# Side-chain swaps in a nanobody against an MmcQ/YjbR family protein

The target was an MmcQ/YjbR family DNA-binding protein from Actinomycetes. Its site combined a helix bearing both charged and hydrophobic side chains with a neighboring loop and a short helical stretch.

Target sequence: MDLGELHELATSFDGVTRTTREGRARWELGGRLIAREVDATQVVVRVPFDLRDQLVLQHPDVFSVPRRFASHMLVVAALDSDDPDTRGALEEAVAGAWELQRHE

Starting nanobody (VHH): QWQLVESGGGLVQAGGSLRLSCTASGFDFDVDVMGWYRQTAGNEREWVAFINIRGYTGYADSVKGRFTISRDNAKNTVYLQMNSLKPEDTAVYYCAAYDNDTLGVSWGQGTPVTVSS

A model of the two together, with the target as the first chain:
Amino acid sequence: MDLGELHELATSFDGVTRTTREGRARWELGGRLIAREVDATQVVVRVPFDLRDQLVLQHPDVFSVPRRFASHMLVVAALDSDDPDTRGALEEAVAGAWELQRHE
Amino acid sequence: QWQLVESGGGLVQAGGSLRLSCTASGFDFDVDVMGWYRQTAGNEREWVAFINIRGYTGYADSVKGRFTISRDNAKNTVYLQMNSLKPEDTAVYYCAAYDNDTLGVSWGQGTPVTVSS
């Protein structure tokens, strides 16, 4: 999976738009973060703690939570993981982000 | 270095119950995410359940309604209560913990569970 495919996935959710910040993509719902580009192969996704913690244990080759993010509703996702569930897991993360942010 | 040690595996009849335990040692218990995996012969490990320090839990579809994960932070211990066991639950069960510093999962050595028909 690449950033172009993530763009199509993220913008498939109602109201999600892409912006650019300091040369990097961001996907937002009403100005609230859904996901942001780290580099060509990694993004950060805004997810509730229960989903984040399930994803890192279930798909540790896709998702990670560095110590600096442990108290935040954020997860790092590797788009280029060899895990055959990578796309499905990213769909779940982005759907969780959309649900979280639509309750503004 | 901290370790994860599983116990409670064994042989049980189909329809029976077992309780697995996993005790963490050699570290302060600030591990946010712990859980269980299982592995059958010739197959990759599959995720079974998670619990985080906030008390949120999640389960694989194959075990929902039959398995319950819990934790006792004072004892540095996570439990897996397995009810209504089926022969297809036969596997080696591994305790798992997510490490925010290495960005990976640490594993116990495993405890065998056999469910006879």
């Amino acid at each position: 999976m690449d950033l172009g495919e993530l763009h199509e996935l993220a913008t498939s959710f109602d109201g999600v738009t892409r912006t650019t910040r300091e040369g990097r993509a961001r996907w937002e719902l009403g100005g609230r973060l859904i996901a942001r580009e780290v580099d060509a192969t990694q993004v950060v996704v805004r997810v509730p703690f229960d989903l984040r913690d399930q994803l890192v244990l279930q798909h540790p080759d896709v998702f990670s939570v560095p110590r600096r993010f442990a108290s935040h509703m954020l997860v790092v996702a590797a788009l280029d993981s060899d895990d055959p569930d990578t796309r499905g897991a990213l769909e779940e993360a982005v759907a969780g982000a959309w649900e979280l942010q639509r309750h503004e | 270095q901290w370790q994860l040690v599983e116990s409670g595996g064994g042989l049980v009849q189909a329809g029976g119950s077992l309780r697995l335990s996993c005790t963490a040692s050699g570290f302060d218990f600030d591990v946010d995410v712990m859980g269980w995996y299982r592995q059958t012969a010739g197959n990759e490990r599959e995720w079974v359940a998670f619990i985080n320090i906030r008390g949120y839990t999640g389960y694989a579809d194959s075990v929902k309604g039959r398995f319950t994960i819990s934790r006792d932070n004072a004892k540095n211990t996570v439990y897996l209560q397995m009810n209504s066991l089926k022969p297809e639950d036969t596997a080696v069960y591994y305790c798992a913990a997510y490490d925010n510093d290495t960005l990976g999962v640490s594993w116990g050595q495993g405890t065998p569970v056999t469910v006879s028909s």

Every structure and effect on binding described here was computed, not measured. Residues are numbered sequentially along each chain, without an antibody numbering scheme.

In the starting model, the nanobody's framework and its binding loops CDR1 and CDR2 covered the target helix around D53, Q54 and L57, while CDR3 followed the target loop toward R67. Each variant was built on the working design, the best one so far, and compared with it.

## 1. V105F

The CDR3 swap V105F was favored by the calculation. Valine had rested against the target's L57 and P60, and phenylalanine kept both while also reaching V56. The larger ring probably covered this hydrophobic patch more fully, although the binder's W47 lost contact with target Q54. F105 entered the working design.

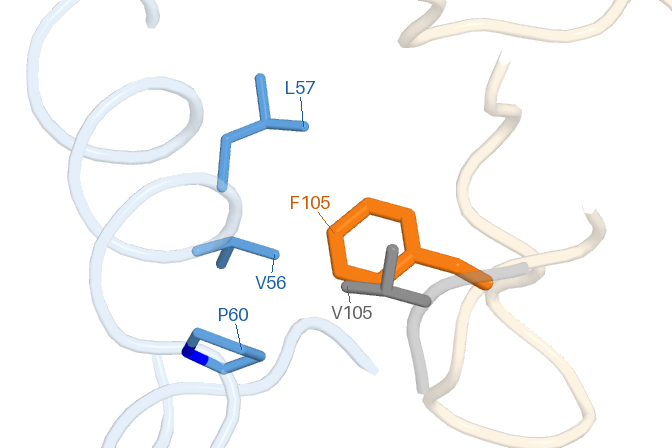
V105F beside V56, L57 and P60, with the old side chain gray, the new one orange and target residues blue. Here and below, any dashes link polar atoms that lie close in one sampled model; only those that persist from model to model count as bonds in the text.

## 2. D101S

With D101S in CDR3, the modelled interaction got much weaker. Aspartate had formed a salt bridge with the target's R67, which the short, neutral serine scarcely reached. Losing that charge pair was the likely cost, and a new salt bridge from binder R54 to target D53 did not make up for it. D101 stayed.

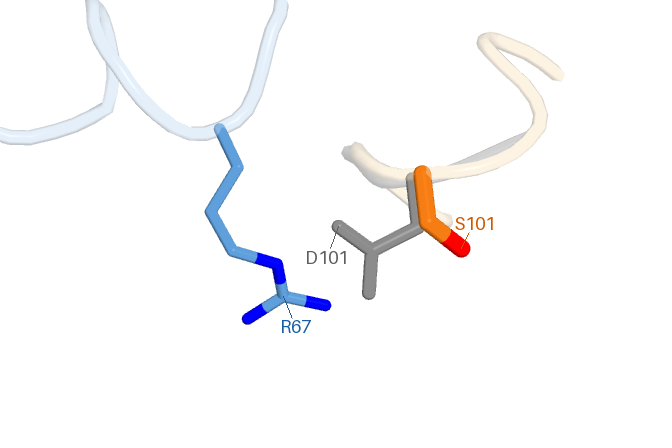
D101S beside target R67.

## 3. F29D and D30P

Swapped together in CDR1, F29D and D30P came out ahead in the prediction. F29 had only grazed the target's R67, and D30, paired with R67 in the starting model, no longer had a steady partner. Neither new residue held a target contact.

The gains appeared elsewhere: the binder's W47, F50 and Y56 picked up contacts with target Q54, D50 and F49, respectively. Proline restricts the backbone, so a reshaped loop may have seated the nanobody differently, but neither swap could be credited alone. Both were carried forward.

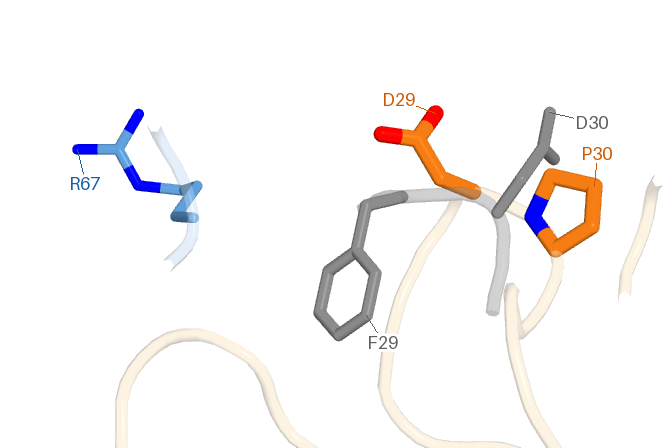
F29D and D30P, shown with target R67.

## 4. D101S

Repeated on the updated working design, D101S was expected to reduce affinity, though less severely than before. Serine again gave up the salt bridge and hardly met the target's R67, and binder Y56 lost its contact with target F49. The size of the penalty thus depended on the surrounding sequence, while its direction held. The swap was dropped.

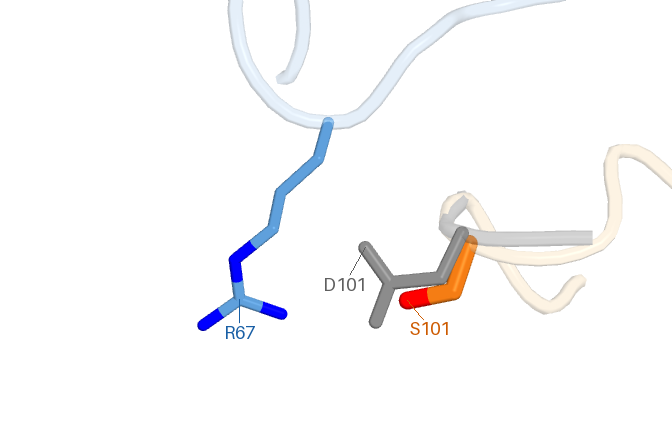
The D101S swap with target R67.

## 5. F50Q and R54S

The CDR2 pair F50Q and R54S came out far behind in the prediction. F50 had lain across the target's D50, D53, Q54 and L57, while R54 leaned on target F49. The variant could not be placed reliably, so its contacts were unknown. Two smaller polar side chains plausibly removed too much packing surface, and neither was kept.

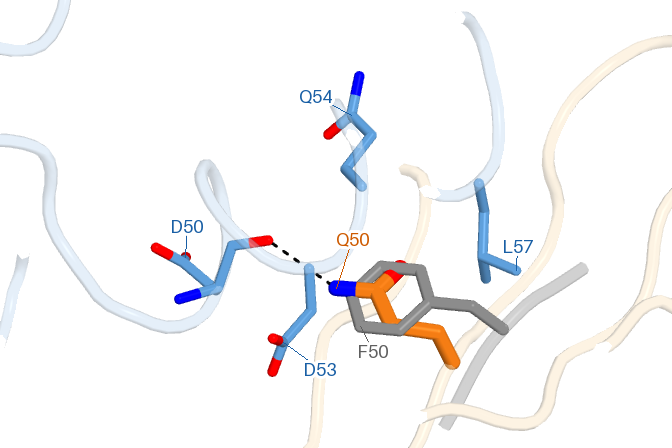
F50Q with target D50, D53, Q54 and L57.

## 6. Y56R

After Y56R in CDR2, the modelled interface deteriorated sharply. Tyrosine had touched the target's F49 and D50, whereas arginine kept only the packing against D50. An arginine beside an aspartate looks attractive on paper, yet the new salt bridge formed elsewhere, between binder R54 and target D53. These contacts did not explain so large a loss. The working design was unchanged.

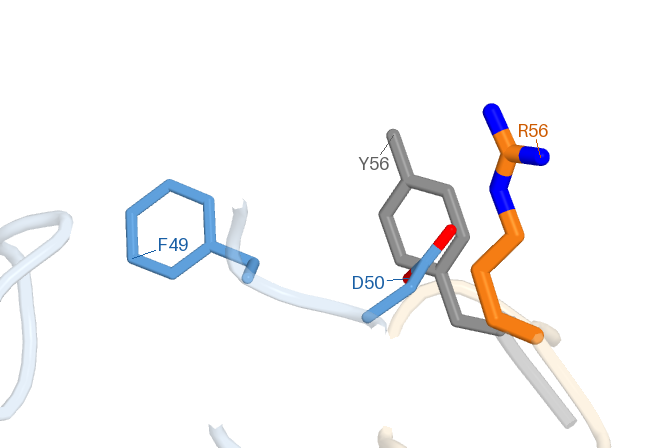
Y56R beside target F49 and D50.

## 7. R54G

The single CDR2 swap R54G was strongly disfavored by the calculation. Arginine had packed against the target's F49 while sitting near the like charge of target R52. Glycine removed that possible repulsion but made no lasting contact, and binder W47 lost target Q54. The missing side chain, perhaps along with a more flexible loop, seemed to outweigh any electrostatic relief. R54 remained.

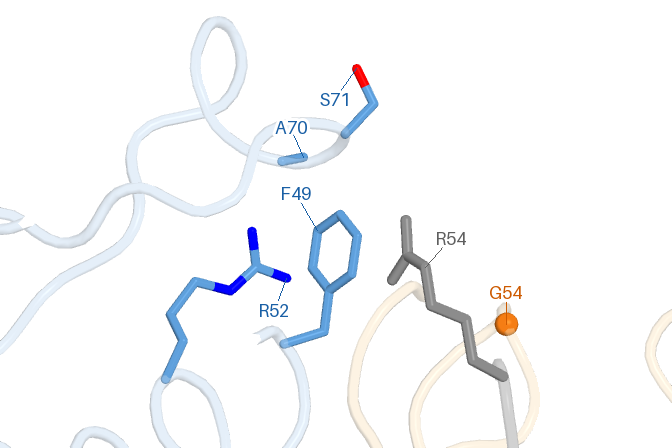
R54G with target F49, R52, A70 and S71.

## 8. R54I and F105Y

Combining R54I in CDR2 with F105Y in CDR3 was expected to reduce affinity greatly. The original residues had covered the target's F49 and its V56, L57 and P60 patch, respectively, but no dependable arrangement emerged for the variant. Branched isoleucine might have fitted poorly, or tyrosine's hydroxyl might have been costly on a hydrophobic surface. The effects could not be separated, and both swaps were discarded.

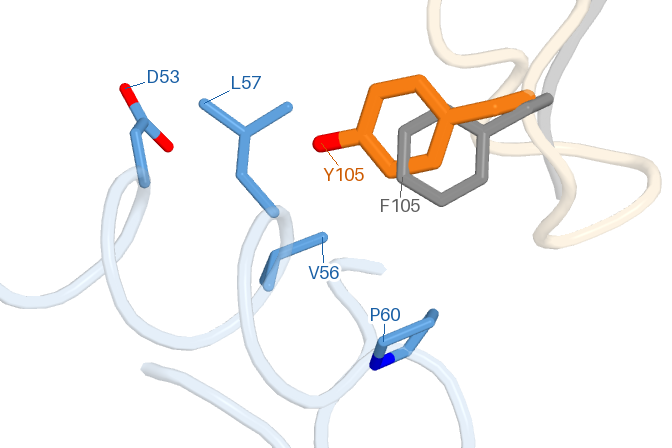
F105Y with target D53, V56, L57 and P60.

## 9. M34T and L103F

M34T in CDR1 and L103F in CDR3 together made the modelled interaction far weaker. M34 had merely brushed the target's L57, while L103 sat against target S64 and P66. The variant's position on the target was uncertain. Residue 34 usually faces a nanobody's core, so threonine could have disturbed loop support, but an oversized ring at 103 was also plausible. Neither swap was retained.

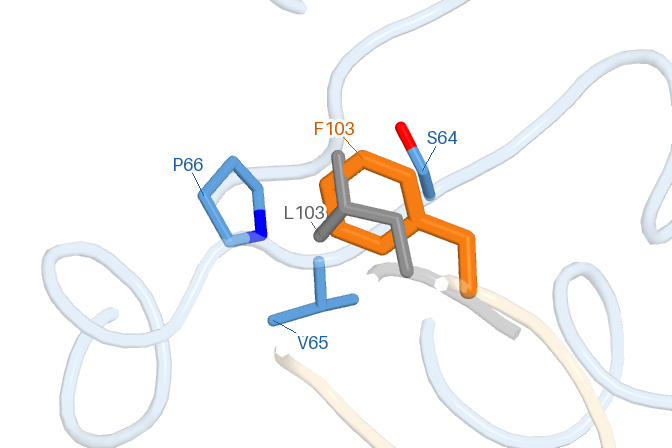
L103F beside target S64, V65 and P66.

## 10. D101T

The CDR3 variant D101T came out behind in the prediction. Threonine offered the target's R67 a hydrogen bond in place of the salt bridge. Binder D29 gained its own salt bridge to R67, while binder W47 lost contact with target L57. Supplying the charge from another loop was apparently insufficient, and D101 was kept.

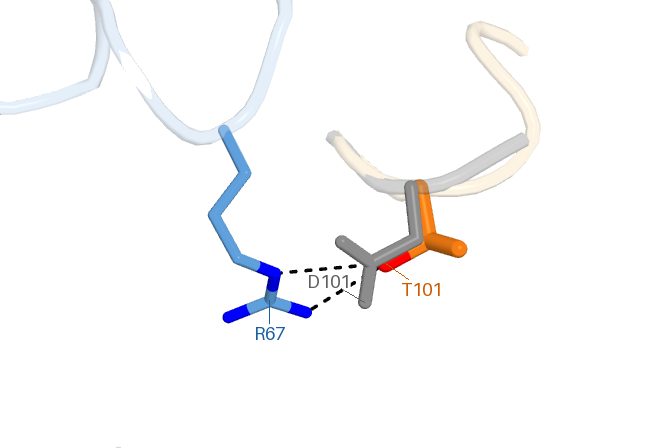
D101T beside target R67.

## 11. Y98L

The calculation heavily disfavored Y98L in CDR3. Tyrosine had done two jobs, packing against the target's V56 and V65 and hydrogen bonding to the V65 backbone. Leucine is hydrophobic but lacks both the reach and the hydroxyl. Either loss could have mattered, though there was no trustworthy model of the new complex to inspect. Y98 stayed.

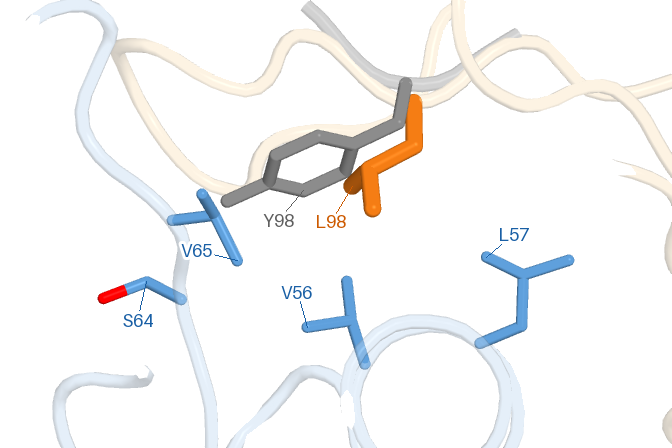
Y98L laid onto the working design's pose, with target V56, L57, S64 and V65.

## 12. N100D

With N100D in CDR3, the modelled interface deteriorated severely. Asparagine had hydrogen bonded to the backbone of target V65 and lain against target R67, with which it also shared a backbone-to-backbone hydrogen bond. The variant settled into no convincing placement. Aspartate has nearly the same shape, but its charged side chain cannot donate a hydrogen bond, which may have outweighed any attraction to R67. N100 was retained.

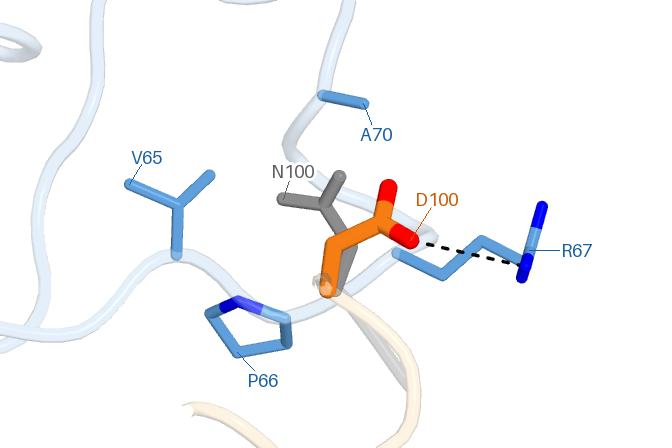
N100D with target V65, P66, R67 and A70.

## 13. F50S and R54L

The CDR2 swaps F50S and R54L fell far behind in the prediction. Serine kept only target L57, giving up phenylalanine's contacts with D50, D53 and Q54. Leucine still touched target F49 and removed the like charge near target R52. The contacts therefore pointed toward the missing ring at 50, although no variant isolated that change. Both swaps were set aside.

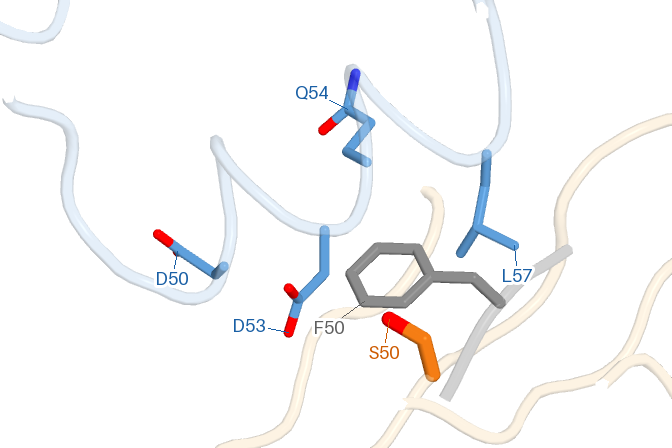
F50S with target D50, D53, Q54 and L57.

## 14. Y56N

The CDR2 swap Y56N was expected to enhance affinity. Asparagine kept tyrosine's contact with the target's D50 and let go of F49. Arginine had shown the same pattern here with the opposite outcome, so these contacts could not explain the difference. A compact, neutral side chain may simply have been easier to accommodate. N56 joined the working design.

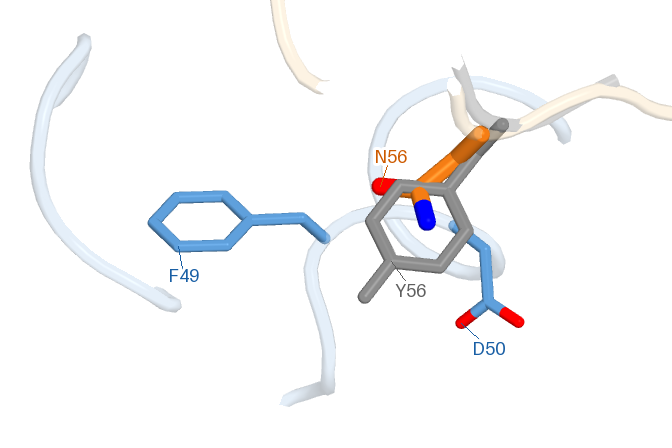
Y56N beside target F49 and D50.

## 15. D101Y

The modelled interaction got weaker with D101Y in CDR3. Tyrosine both hydrogen bonded to the target's R67 and lay against it, but the salt bridge was gone. Serine, threonine and tyrosine had each fallen short, suggesting that negative charge was what suited this position. Aspartate remained.

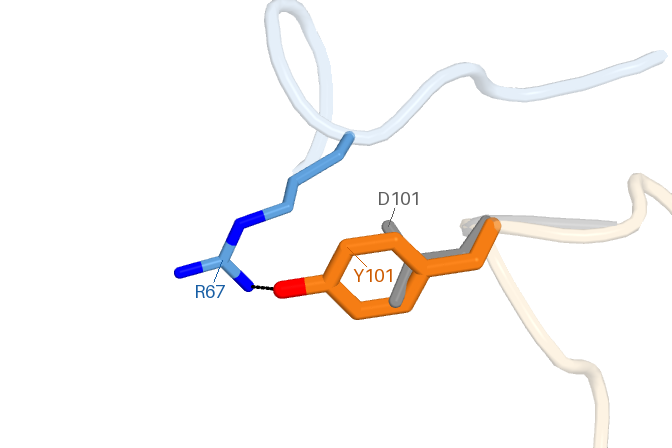
D101Y beside target R67.

## 16. D32M

D32M in CDR1 left the predicted affinity about the same. Aspartate had formed a salt bridge with the target's R52 while lying near the like charge of target D53. Methionine instead nestled against R52, D53, V65 and A70.

Elsewhere, binder N52 and F105 gained packing against target D53 and V56, respectively, while binder F50 lost D53. Added packing and relief from repulsion may have balanced the lost salt bridge. The swap was not adopted.

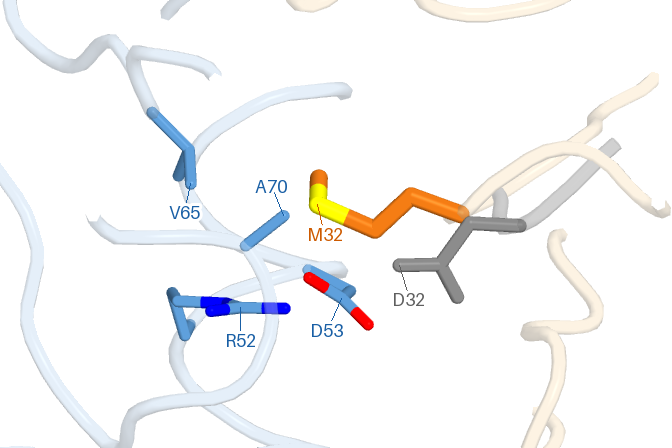
D32M with target R52, D53, V65 and A70.

## The final design

The best design overall carried F29D, D30P, Y56N and V105F, and it came out far ahead of the starting nanobody in the prediction.

Final sequence: QWQLVESGGGLVQAGGSLRLSCTASGFDDPVDVMGWYRQTAGNEREWVAFINIRGNTGYADSVKGRFTISRDNAKNTVYLQMNSLKPEDTAVYYCAAYDNDTLGFSWGQGTPVTVSS

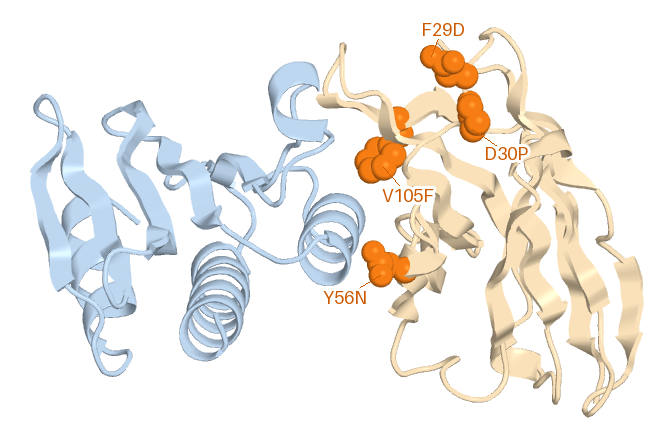
The whole final complex, with the target pale blue, the binder pale orange and the side chains changed by F29D, D30P, Y56N and V105F as orange spheres.

## What this target wants from a binder

Along the target helix, the predictions favored broad hydrophobic cover. The binder's V33, W47, F50 and F105 gathered around target L57, whose backbone took a hydrogen bond from binder Y37. Phenylalanine was preferred to valine at 105, although its added contact with target V56 did not persist in the final model.

Toward the target's loop and R67, the calculation favored specific polar partners in CDR3: tyrosine at 98 and asparagine at 100 for the backbone of target V65, and a negative charge at 101 for R67. Beside them, binder L103 covered target S64 and P66.

Elsewhere on the binder, the predictions preferred a small neutral amide at 56 and the D29 and P30 pair, and accepted either aspartate or methionine at 32. Every variant lacking R54 fared much worse, though only glycine was tested alone. The changes to avoid, by these predictions, were stripping the side chain from 54, placing arginine at 56, leucine at 98 or an acid at 100, neutralizing 101 and, on the evidence of paired swaps, trading the ring at 50 for a smaller polar group.